User: The target is a copper(I)-binding protein from Sphingomonadales, and the binder is an antibody Fv.

Target: MHKFLSVIFGGALLMALTACGQGDVLYVDEAVVNLSPVDGNPSSGYFDVHGGPEDVELVGVTSDDVVRLELHETVEENGVSVMQPVKSVPVPAGKTVSFEPGGKHLMIWGIGNGSISRGSLKMIFIFSNDDRIEFDAVVRKMGDPE

Starting binder: VH: QVQLQESGPGLVKPSETLSLTCTVSGFSVSQKSSHWVRQAPGKGLEWLGVIKVVGNTKYNTPFTSRLTISVDTSKNQFSLKLSSVTAADTAVYYCARTERGALKHWGQGTLVTVSS VL: EIVLTQSPDFQSVTPKEKVTITCRASQSVDSNLHWYQQKPDQSPKLLIKHTSESLSGIPSRFSGSGSGTDFTLTINSLEAEDAATYYCQQDYTSPYTFGQGTKLEIK

This is the structural model for those sequences.
């Protein structure tokens, strides 16, 4: 598999790298942004983060094409769901931490028109071990197919 | 439209290797995690393993020594090889693909019978 | 390994009644619990993801709730076409596991 081969795969590198390839790797996938239908209101972001060999925390998410981006979670206070910002999200080794409606999410203000027209938003995920992971999130409008 | 289709021999002899291919259309096989799940006749679903976007694999514990999952991006396919099969490996084999974590897209399933 | 135990294994139900199926995890799976429906001779179909997230194309009578170790799938006014086997599944940690299944039949 030479296509994972900028990442190390394929028919060519198999025995030692296959053993290493069964370990946990820190990465992000499945990122989407649901555009707010109201200008000025924040859009929401969801994704999965997959823990690597060590416990880390997601400490930030940035993008060159947004005004503001925050990590948030929904908590229950007095029987009411309340969204609040968080400074970091724990990502235990080998675990999948999902951002989804009603749970953890991104709040995103001021997405640039270029990213909207392109249908993708480049984001950089920053972890407590100084890893930085880049991912192009799919930008969806209200009513788009999931 | 995402579609998955399993292909491969429906009959495999004991001690041989079961080999299946899943052909993916609508998306690149390299963009999402690709899973194999099986179901023995009259039994529940059993997760076999995954090849993740970053190329690492995870296998269910009973299969770690016998199972290989791989990807061929040029054909937009991913494959399963299960060595040293016995009658206990007779099952319907499904390929499946994630959509934000959950297995949203499934193939039709293919019955593989292990028999002399 | 996280074991998912569903209850009941089998239930015979009357149309229009409310049906509740539970899934208990041996360890916390956070919100990473999904529900599938499988009709005879068909592939599994995703009903609910991440505990309670609704999906387009799935009837609104299906809902999910729970957290951590205790999860519930609810069918609010059963229809005849809901006769099927239902599975929960976690993807919090490998190996990803399914519950043993709950078969619903119509009286």
């Amino acid at each position: 598999m030479h296509k994972f081969l900028s990442v190390i795969f394929g028919g060519a590198l198999l025995m030692a790298l296959t053993a290493c390839g069964q370990g946990d790797v820190l990465y992000v996938d499945e990122a989407v942004v649901n555009l707010s239908p109201v200008d000025g209101n924040p859009s929401s972001g969801y994704f999965d983060v997959h823990g690597g060999p060590e416990d880390v925390e997601l400490v930030g998410v940035t993008s060159d094409d947004v005004v503001r981006l925050e990590l948030h979670e929904t908590v229950e206070e007095n029987g009411v769901s309340v969204m609040q910002p968080v400074k970091s999200v724990p990502v235990p080794a080998g675990k999948t931490v999902s951002f989804e409606p009603g749970g953890k999410h991104l709040m995103i203000w001021g997405i640039g028109n270029g990213s909207i027209s392109r249908g993708s938003l480049k984001m950089i995920f920053i972890f407590s071990n100084d890893d930085r992971i880049e991912f192009d999130a799919v930008v969806r409008k209200m009513g788009d197919p999931e | 439209q995402v579609q998955l289709q399993e292909s491969g021999p429906g009959l495999v002899k004991p001690s041989e290797t079961l080999s299946l291919t899943c052909t993916v259309s609508g998306f690149s096989v390299s963009q999402k995690s690709s899973h194999w799940v099986r179901q023995a006749p009259g039994k529940g679903l059993e997760w076999l393993g995954v090849i993740k976007v970053v190329g690492n694999t995870k296998y269910n514990t009973p299969f770690t020594s016998r199972l290989t999952i791989s990807v061929d991006t040029s054909k937009n396919q991913f494959s399963l090889k299960l060595s040293s099969v016995t009658a206990a490996d007779t099952a319907v084999y499904y390929c499946a693909r994630t959509e934000r974590g959950a297995l949203k897209h499934w193939g039709q399933g293919t019955l593989v019978t292990v028999s002399s | 390994e996280i074991v998912l135990t569903q209850s009941p294994d089998f239930q015979s139900v009357t149309p229009k009644e409310k049906v509740t199926i539970t899934c208990r995890a041996s360890q916390s799976v956070d919100s990473n619990l999904h529900w599938y429906q499988q009709k005879p001779d068909q592939s599994p179909k995703l009903l609910i993801k991440h505990t309670s997230e609704s999906l387009s194309g799935i009837p609104s009578r299906f809902s999910g709730s729970g957290s951590g170790t205790d999860f519930t799938l609810t069918i609010n006014s059963l229809e005849a076409e809901d006769a099927a086997t239902y599975y929960c599944q976690q993807d919090y940690t490998s190996p990803y596991t399914f519950g043993q299944g709950t078969k619903l039949e119509i009286k």

Where is the site?

Advisor: It spans strands and loops, mainly G21 to E30, Y46 to D48 and G94 to P101, and is rich in acidic residues. Unprefixed residues are the target's, H: and L: mark the binder's heavy and light chains, and numbering is sequential along each chain. All structures and outcomes here are computed, not measured. Each round modifies the template, the best design so far.

User: Tell me if E to Y at position L:53 compromises binding.

Advisor: No, predicted binding is intact, though no better, so the template stays. Tyrosine rests against P101 as glutamate does. Nearby, E100 gains a salt bridge with L:K49 and loses its hydrogen bond with L:S31.

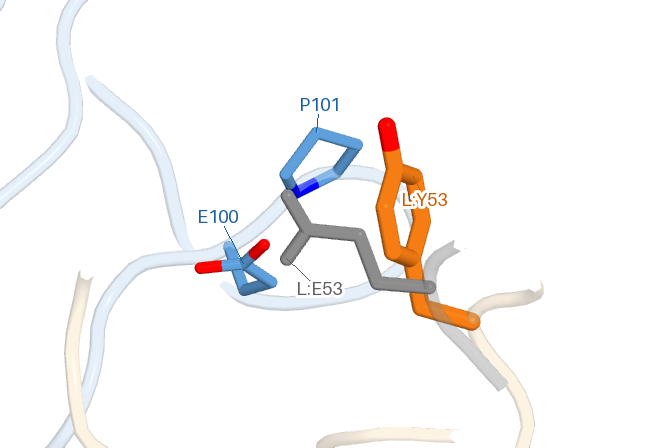
E to Y at position L:53 beside E100 and P101, with the old side chain gray, the new one orange and target residues blue. In every panel, a dashed line is a polar contact in that particular model; the description keeps to bonds found in a majority of the models.

User: Does N to Y at position L:32 make this a weaker binder?

Advisor: Yes, a far weaker one in the prediction. The asparagine hydrogen-bonds to S98 and the backbone of T96, whereas the variant cannot be placed reliably. A bulky ring probably does not fit where the small amide meets this strand.

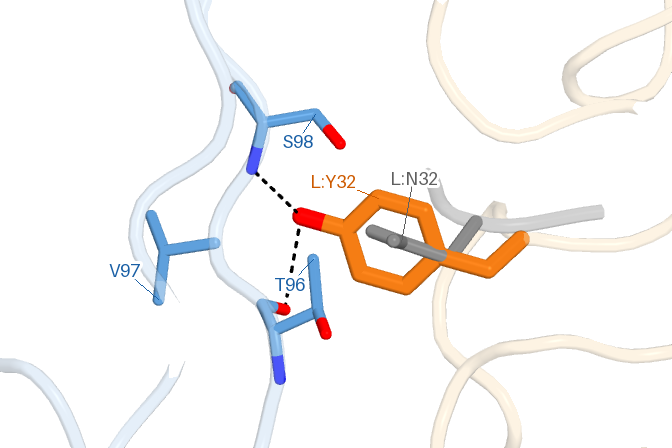
N to Y at position L:32, with T96, V97 and S98.

User: With V to I at position H:53, would the complex be more or less stable?

Advisor: More stable, as modelled, and this becomes the template. Valine packs against Y27; isoleucine keeps that contact and also reaches D29. Its extra carbon seems to improve the fit, although L:N32 loses its bond to T96.

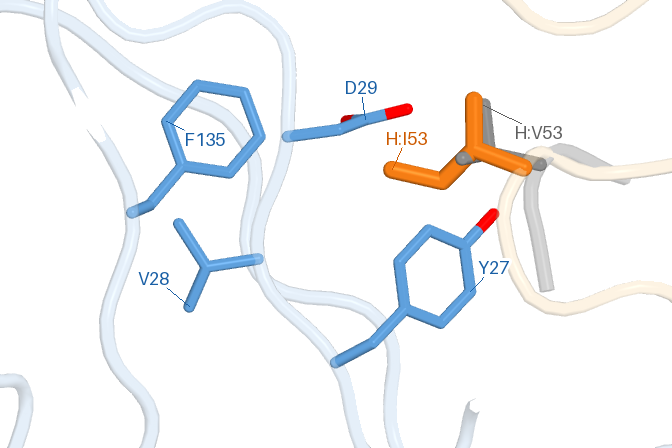
V to I at position H:53, with Y27 and D29.

User: Tell me if E to I at position L:53 compromises binding.

Advisor: No, computed binding is about level, and the template is unchanged. Isoleucine lies against E100 instead of P101. E100 also exchanges its bond with L:S31 for bonds with H:R100 and L:H50, without evident net benefit.

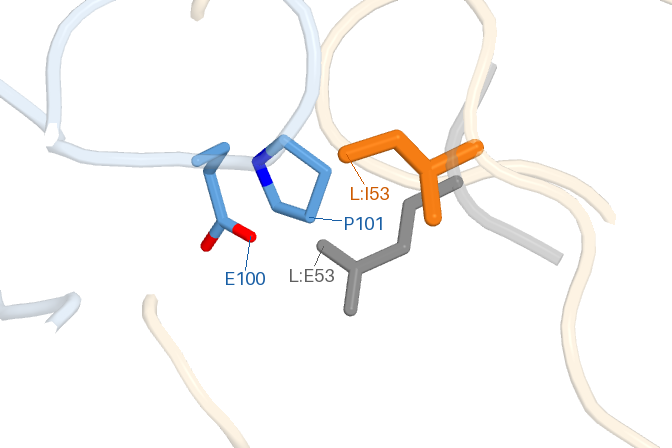
E to I at position L:53, with E100 and P101.

User: I wonder whether Y to L at position L:92 weakens the binder.

Advisor: Yes, it is predicted to be much weaker. Tyrosine lies along K95 while its backbone hydrogen-bonds to that of T96; with leucine, no dependable arrangement emerges. Leucine has the same backbone groups, so the tyrosine side chain may be what holds this loop in position.

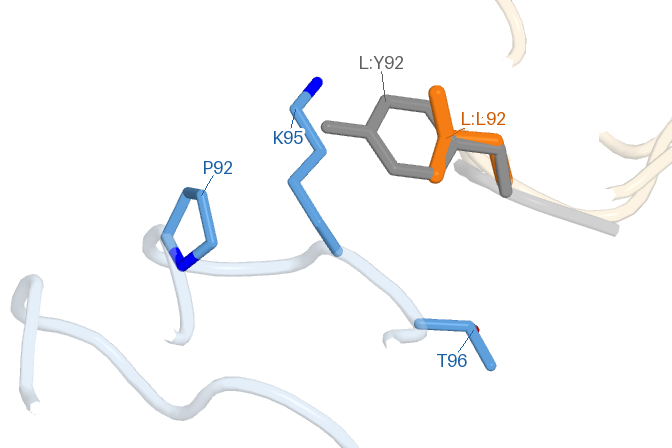
Y to L at position L:92, overlaid on the template's pose, with K95 and T96.

User: If V replaced the glutamate, E to V at position L:53, would the complex be more or less stable?

Advisor: About equally stable by prediction, so glutamate stays. Valine only grazes E100 and P101, while neighbouring hydrogen bonds rearrange. With glutamate, tyrosine, isoleucine and valine all comparable, this side chain appears to contribute little.

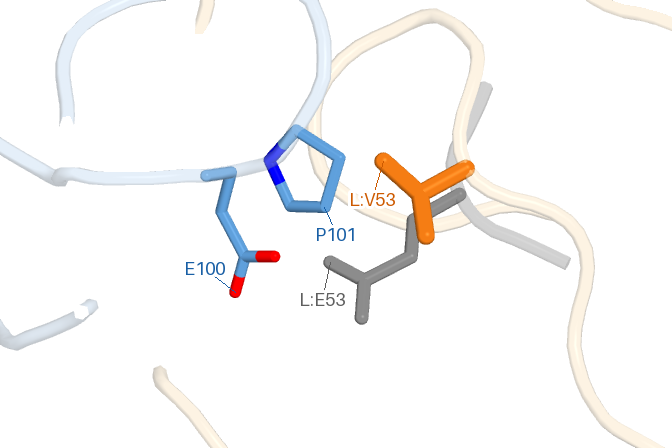
E to V at position L:53, with E100 and P101.

User: Tell me if this set compromises binding: Q to K at position H:31, T to A at H:98, N to H at L:32 and Y to D at L:92.

Advisor: Yes, predicted binding is severely compromised, with no trustworthy placement. In the template, H:Q31 has no steady contact, H:T98 hydrogen-bonds to E30, L:N32 to S98, and L:Y92 engages K95 and T96. Earlier rounds make the light-chain substitutions plausible culprits, but none is isolated here.

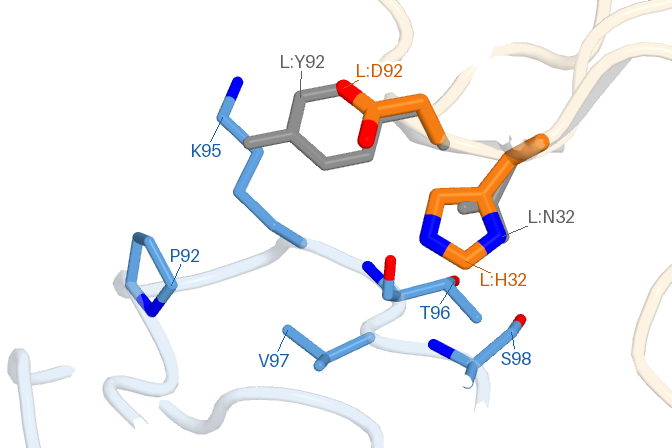
Y to D at position L:92 and N to H at L:32, overlaid on the template's pose, with K95, T96 and S98.

User: Does K to N at position H:52 make a weaker binder?

Advisor: Not weaker; it is predicted to be stronger, and becomes the template. Lysine only packs against Y27, while asparagine both packs and hydrogen-bonds there. The short amide apparently suits this tyrosine better than a long, charged chain.

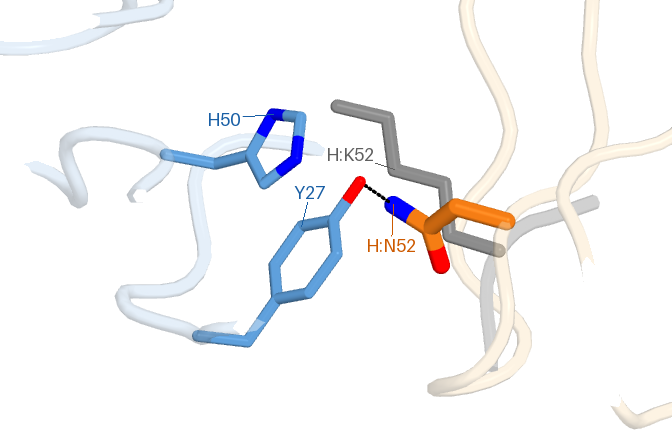
K to N at position H:52, with the target's Y27 and H50.

User: Would the complex be more or less stable with T to Y at position H:98, R to H at H:100, K to Y at H:104 and H to N at L:50?

Advisor: Far less stable, as computed, and its geometry is uncertain. In the template, H:T98 bonds to E30, H:R100 touches V32 and forms a salt bridge with E146, H:K104 skims E146, and L:H50 meets S98 and E100. Removing positive charge near acidic residues could hurt, as could crowding E30, but the effects cannot be separated.

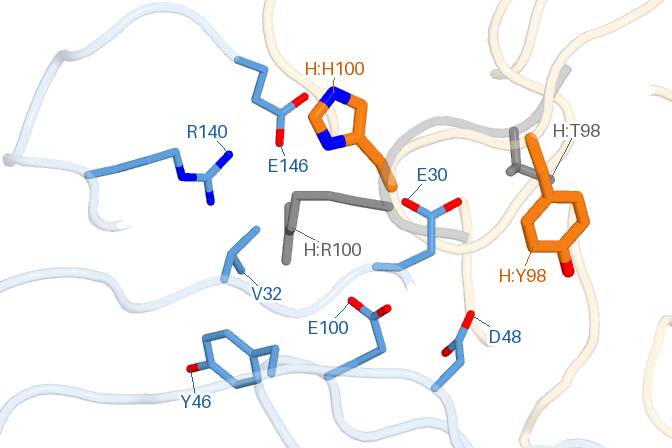
R to H at position H:100 and T to Y at H:98, overlaid on the template's pose, with E30, V32 and E146.

User: Tell me if binding suffers from V to I at position H:54, T to Y at H:98, R to Y at H:100 and Y to F at L:92.

Advisor: Yes, predicted binding suffers greatly, and no convincing complex forms. The set alters residues that contact V25 and Y27 (H:V54), E30 (H:T98), E146 (H:R100) and K95 (L:Y92). Like the previous round, it replaces H:T98 and H:R100, which suggests their importance without proving it.

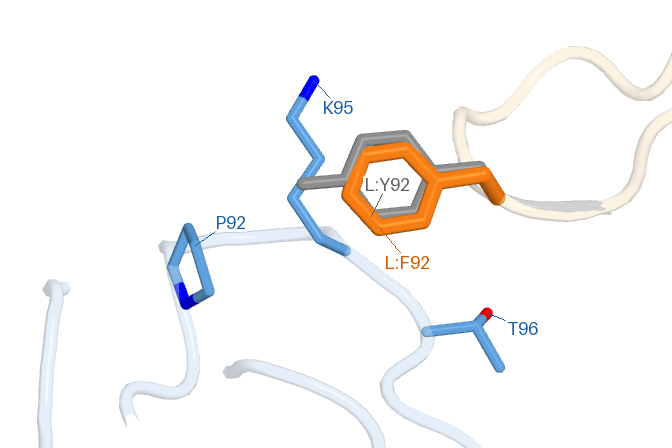
Y to F at position L:92, overlaid on the template's pose, with K95 and T96.

User: Is the binder weaker with E to R at position H:99, G to Y at H:101, Y to F at L:92 and T to V at L:93?

Advisor: Yes, it is modelled as far weaker. H:E99 and H:G101 make only glancing contacts. H:R99 reaches E146 but approaches the like-charged R140, and H:Y101 presses against E30, D48 and S98. L:F92 preserves the tyrosine's contacts, while L:V93 loses threonine's hydrogen bond to K95. The binder shifts, parting H:V54 from V25 and L:H50 from S98. Added bulk may displace it, though no single cause is established.

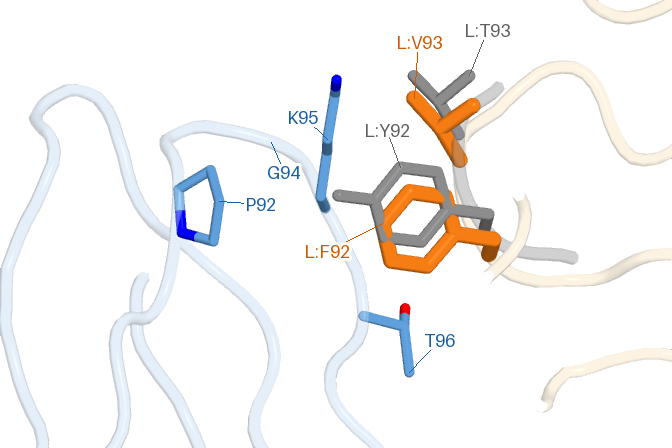
Y to F at position L:92 and T to V at L:93, with G94, K95 and T96.

User: Would stability rise or fall with G to L at position H:55, E to K at H:99, L to E at L:55 and D to S at L:91?

Advisor: Predicted stability rises, and all four enter the template. H:K99 forms a salt bridge with E146, which the glutamate only skims. H:L55 newly brushes M15, L:E55 brings a like charge near E146, and L:S91 loses the aspartate's backbone hydrogen bond to T96. H:R100 also gains contact with F47. The charge reversal is a plausible explanation, but the gain belongs to the set.

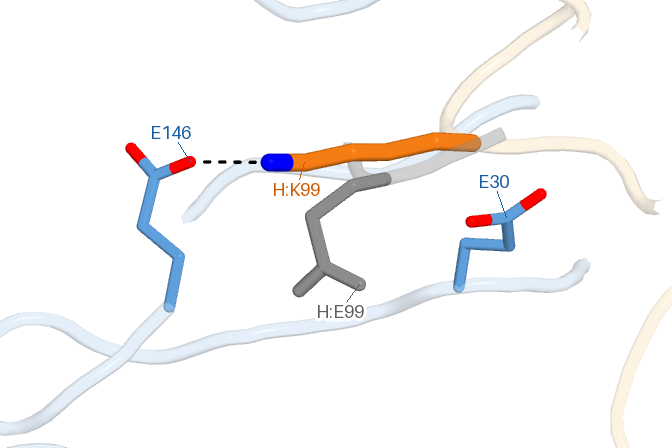
E to K at position H:99, with E30 and E146.

User: Tell me if Y to N at position H:59 compromises binding.

Advisor: No, expected binding is much the same, and the template keeps tyrosine. Both residues lean on Q22; the asparagine adds a hydrogen bond through its backbone, without a clear payoff.

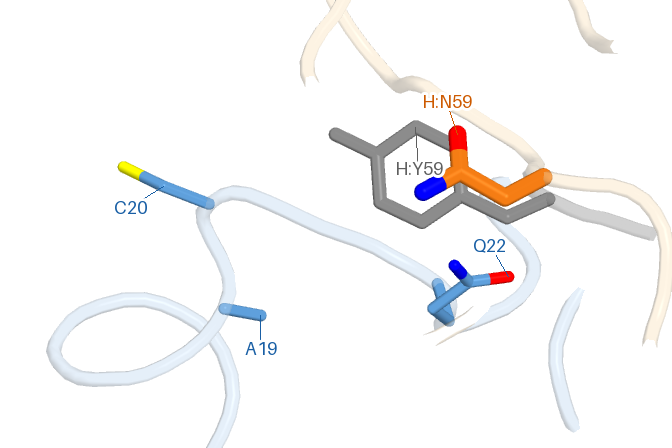
Y to N at position H:59, with C20 and Q22.

User: Does H to N at position L:50 make a weaker binder?

Advisor: Not weaker, just equivalent in the prediction, so histidine stays. It packs against S98 and E100, which asparagine scarcely reaches, suggesting that this packing is dispensable.

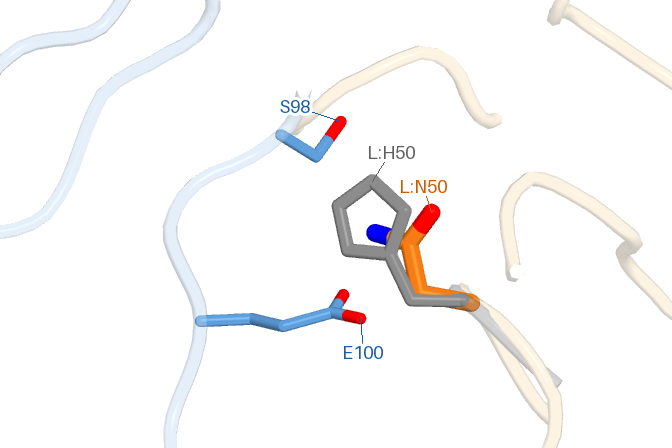
H to N at position L:50, with S98 and E100.

User: With S to E at position L:31, would the complex be more or less stable?

Advisor: About equally stable, as modelled, so the template stands. Serine's hydrogen bond to E100 disappears. Glutamate hardly meets E100, which may explain why the like charge is tolerated.

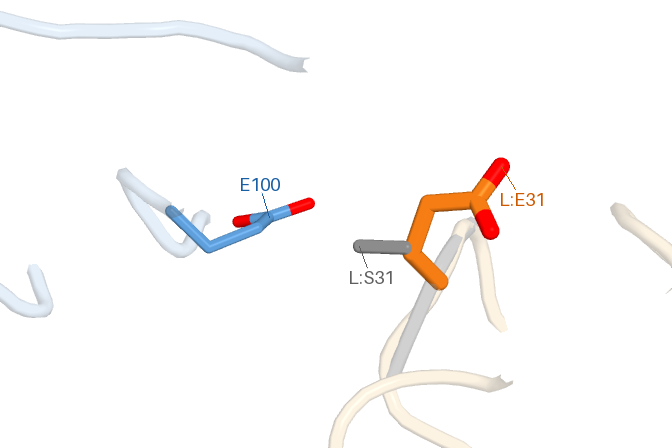
S to E at position L:31, with E100.

User: Which design is best overall?

Advisor: The one from round twelve, predicted to bind far better than the start. It carries H:N52, H:I53, H:L55, H:K99, L:E55 and L:S91.

Final binder: VH: QVQLQESGPGLVKPSETLSLTCTVSGFSVSQKSSHWVRQAPGKGLEWLGVINIVLNTKYNTPFTSRLTISVDTSKNQFSLKLSSVTAADTAVYYCARTKRGALKHWGQGTLVTVSS VL: EIVLTQSPDFQSVTPKEKVTITCRASQSVDSNLHWYQQKPDQSPKLLIKHTSESESGIPSRFSGSGSGTDFTLTINSLEAEDAATYYCQQSYTSPYTFGQGTKLEIK

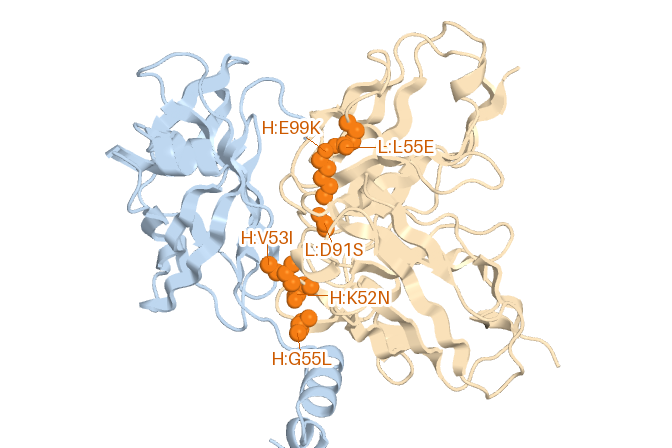
The final complex, with the target pale blue, the binder pale orange and side chains that differ from the start as orange spheres.

User: What does this target want from a binder?

Advisor: Around Y27, the predictions favor a short amide at H:52 and isoleucine's hydrophobic reach at H:53, each supported by a single substitution. Along K95 to S98, they favor keeping the small, polar L:N32 and the aromatic L:Y92.

Less directly, they favor positive partners for acidic residues: H:K32 for E30, H:K58 for D24, H:K99 for E146 and H:R100 for D48. Positions L:31, L:50, L:53 and H:59 tolerate the substitutions tried.

They argue against tyrosine at L:32 and leucine at L:92 and, on evidence from combined substitutions only, against introducing rings at H:98, H:100 or H:101.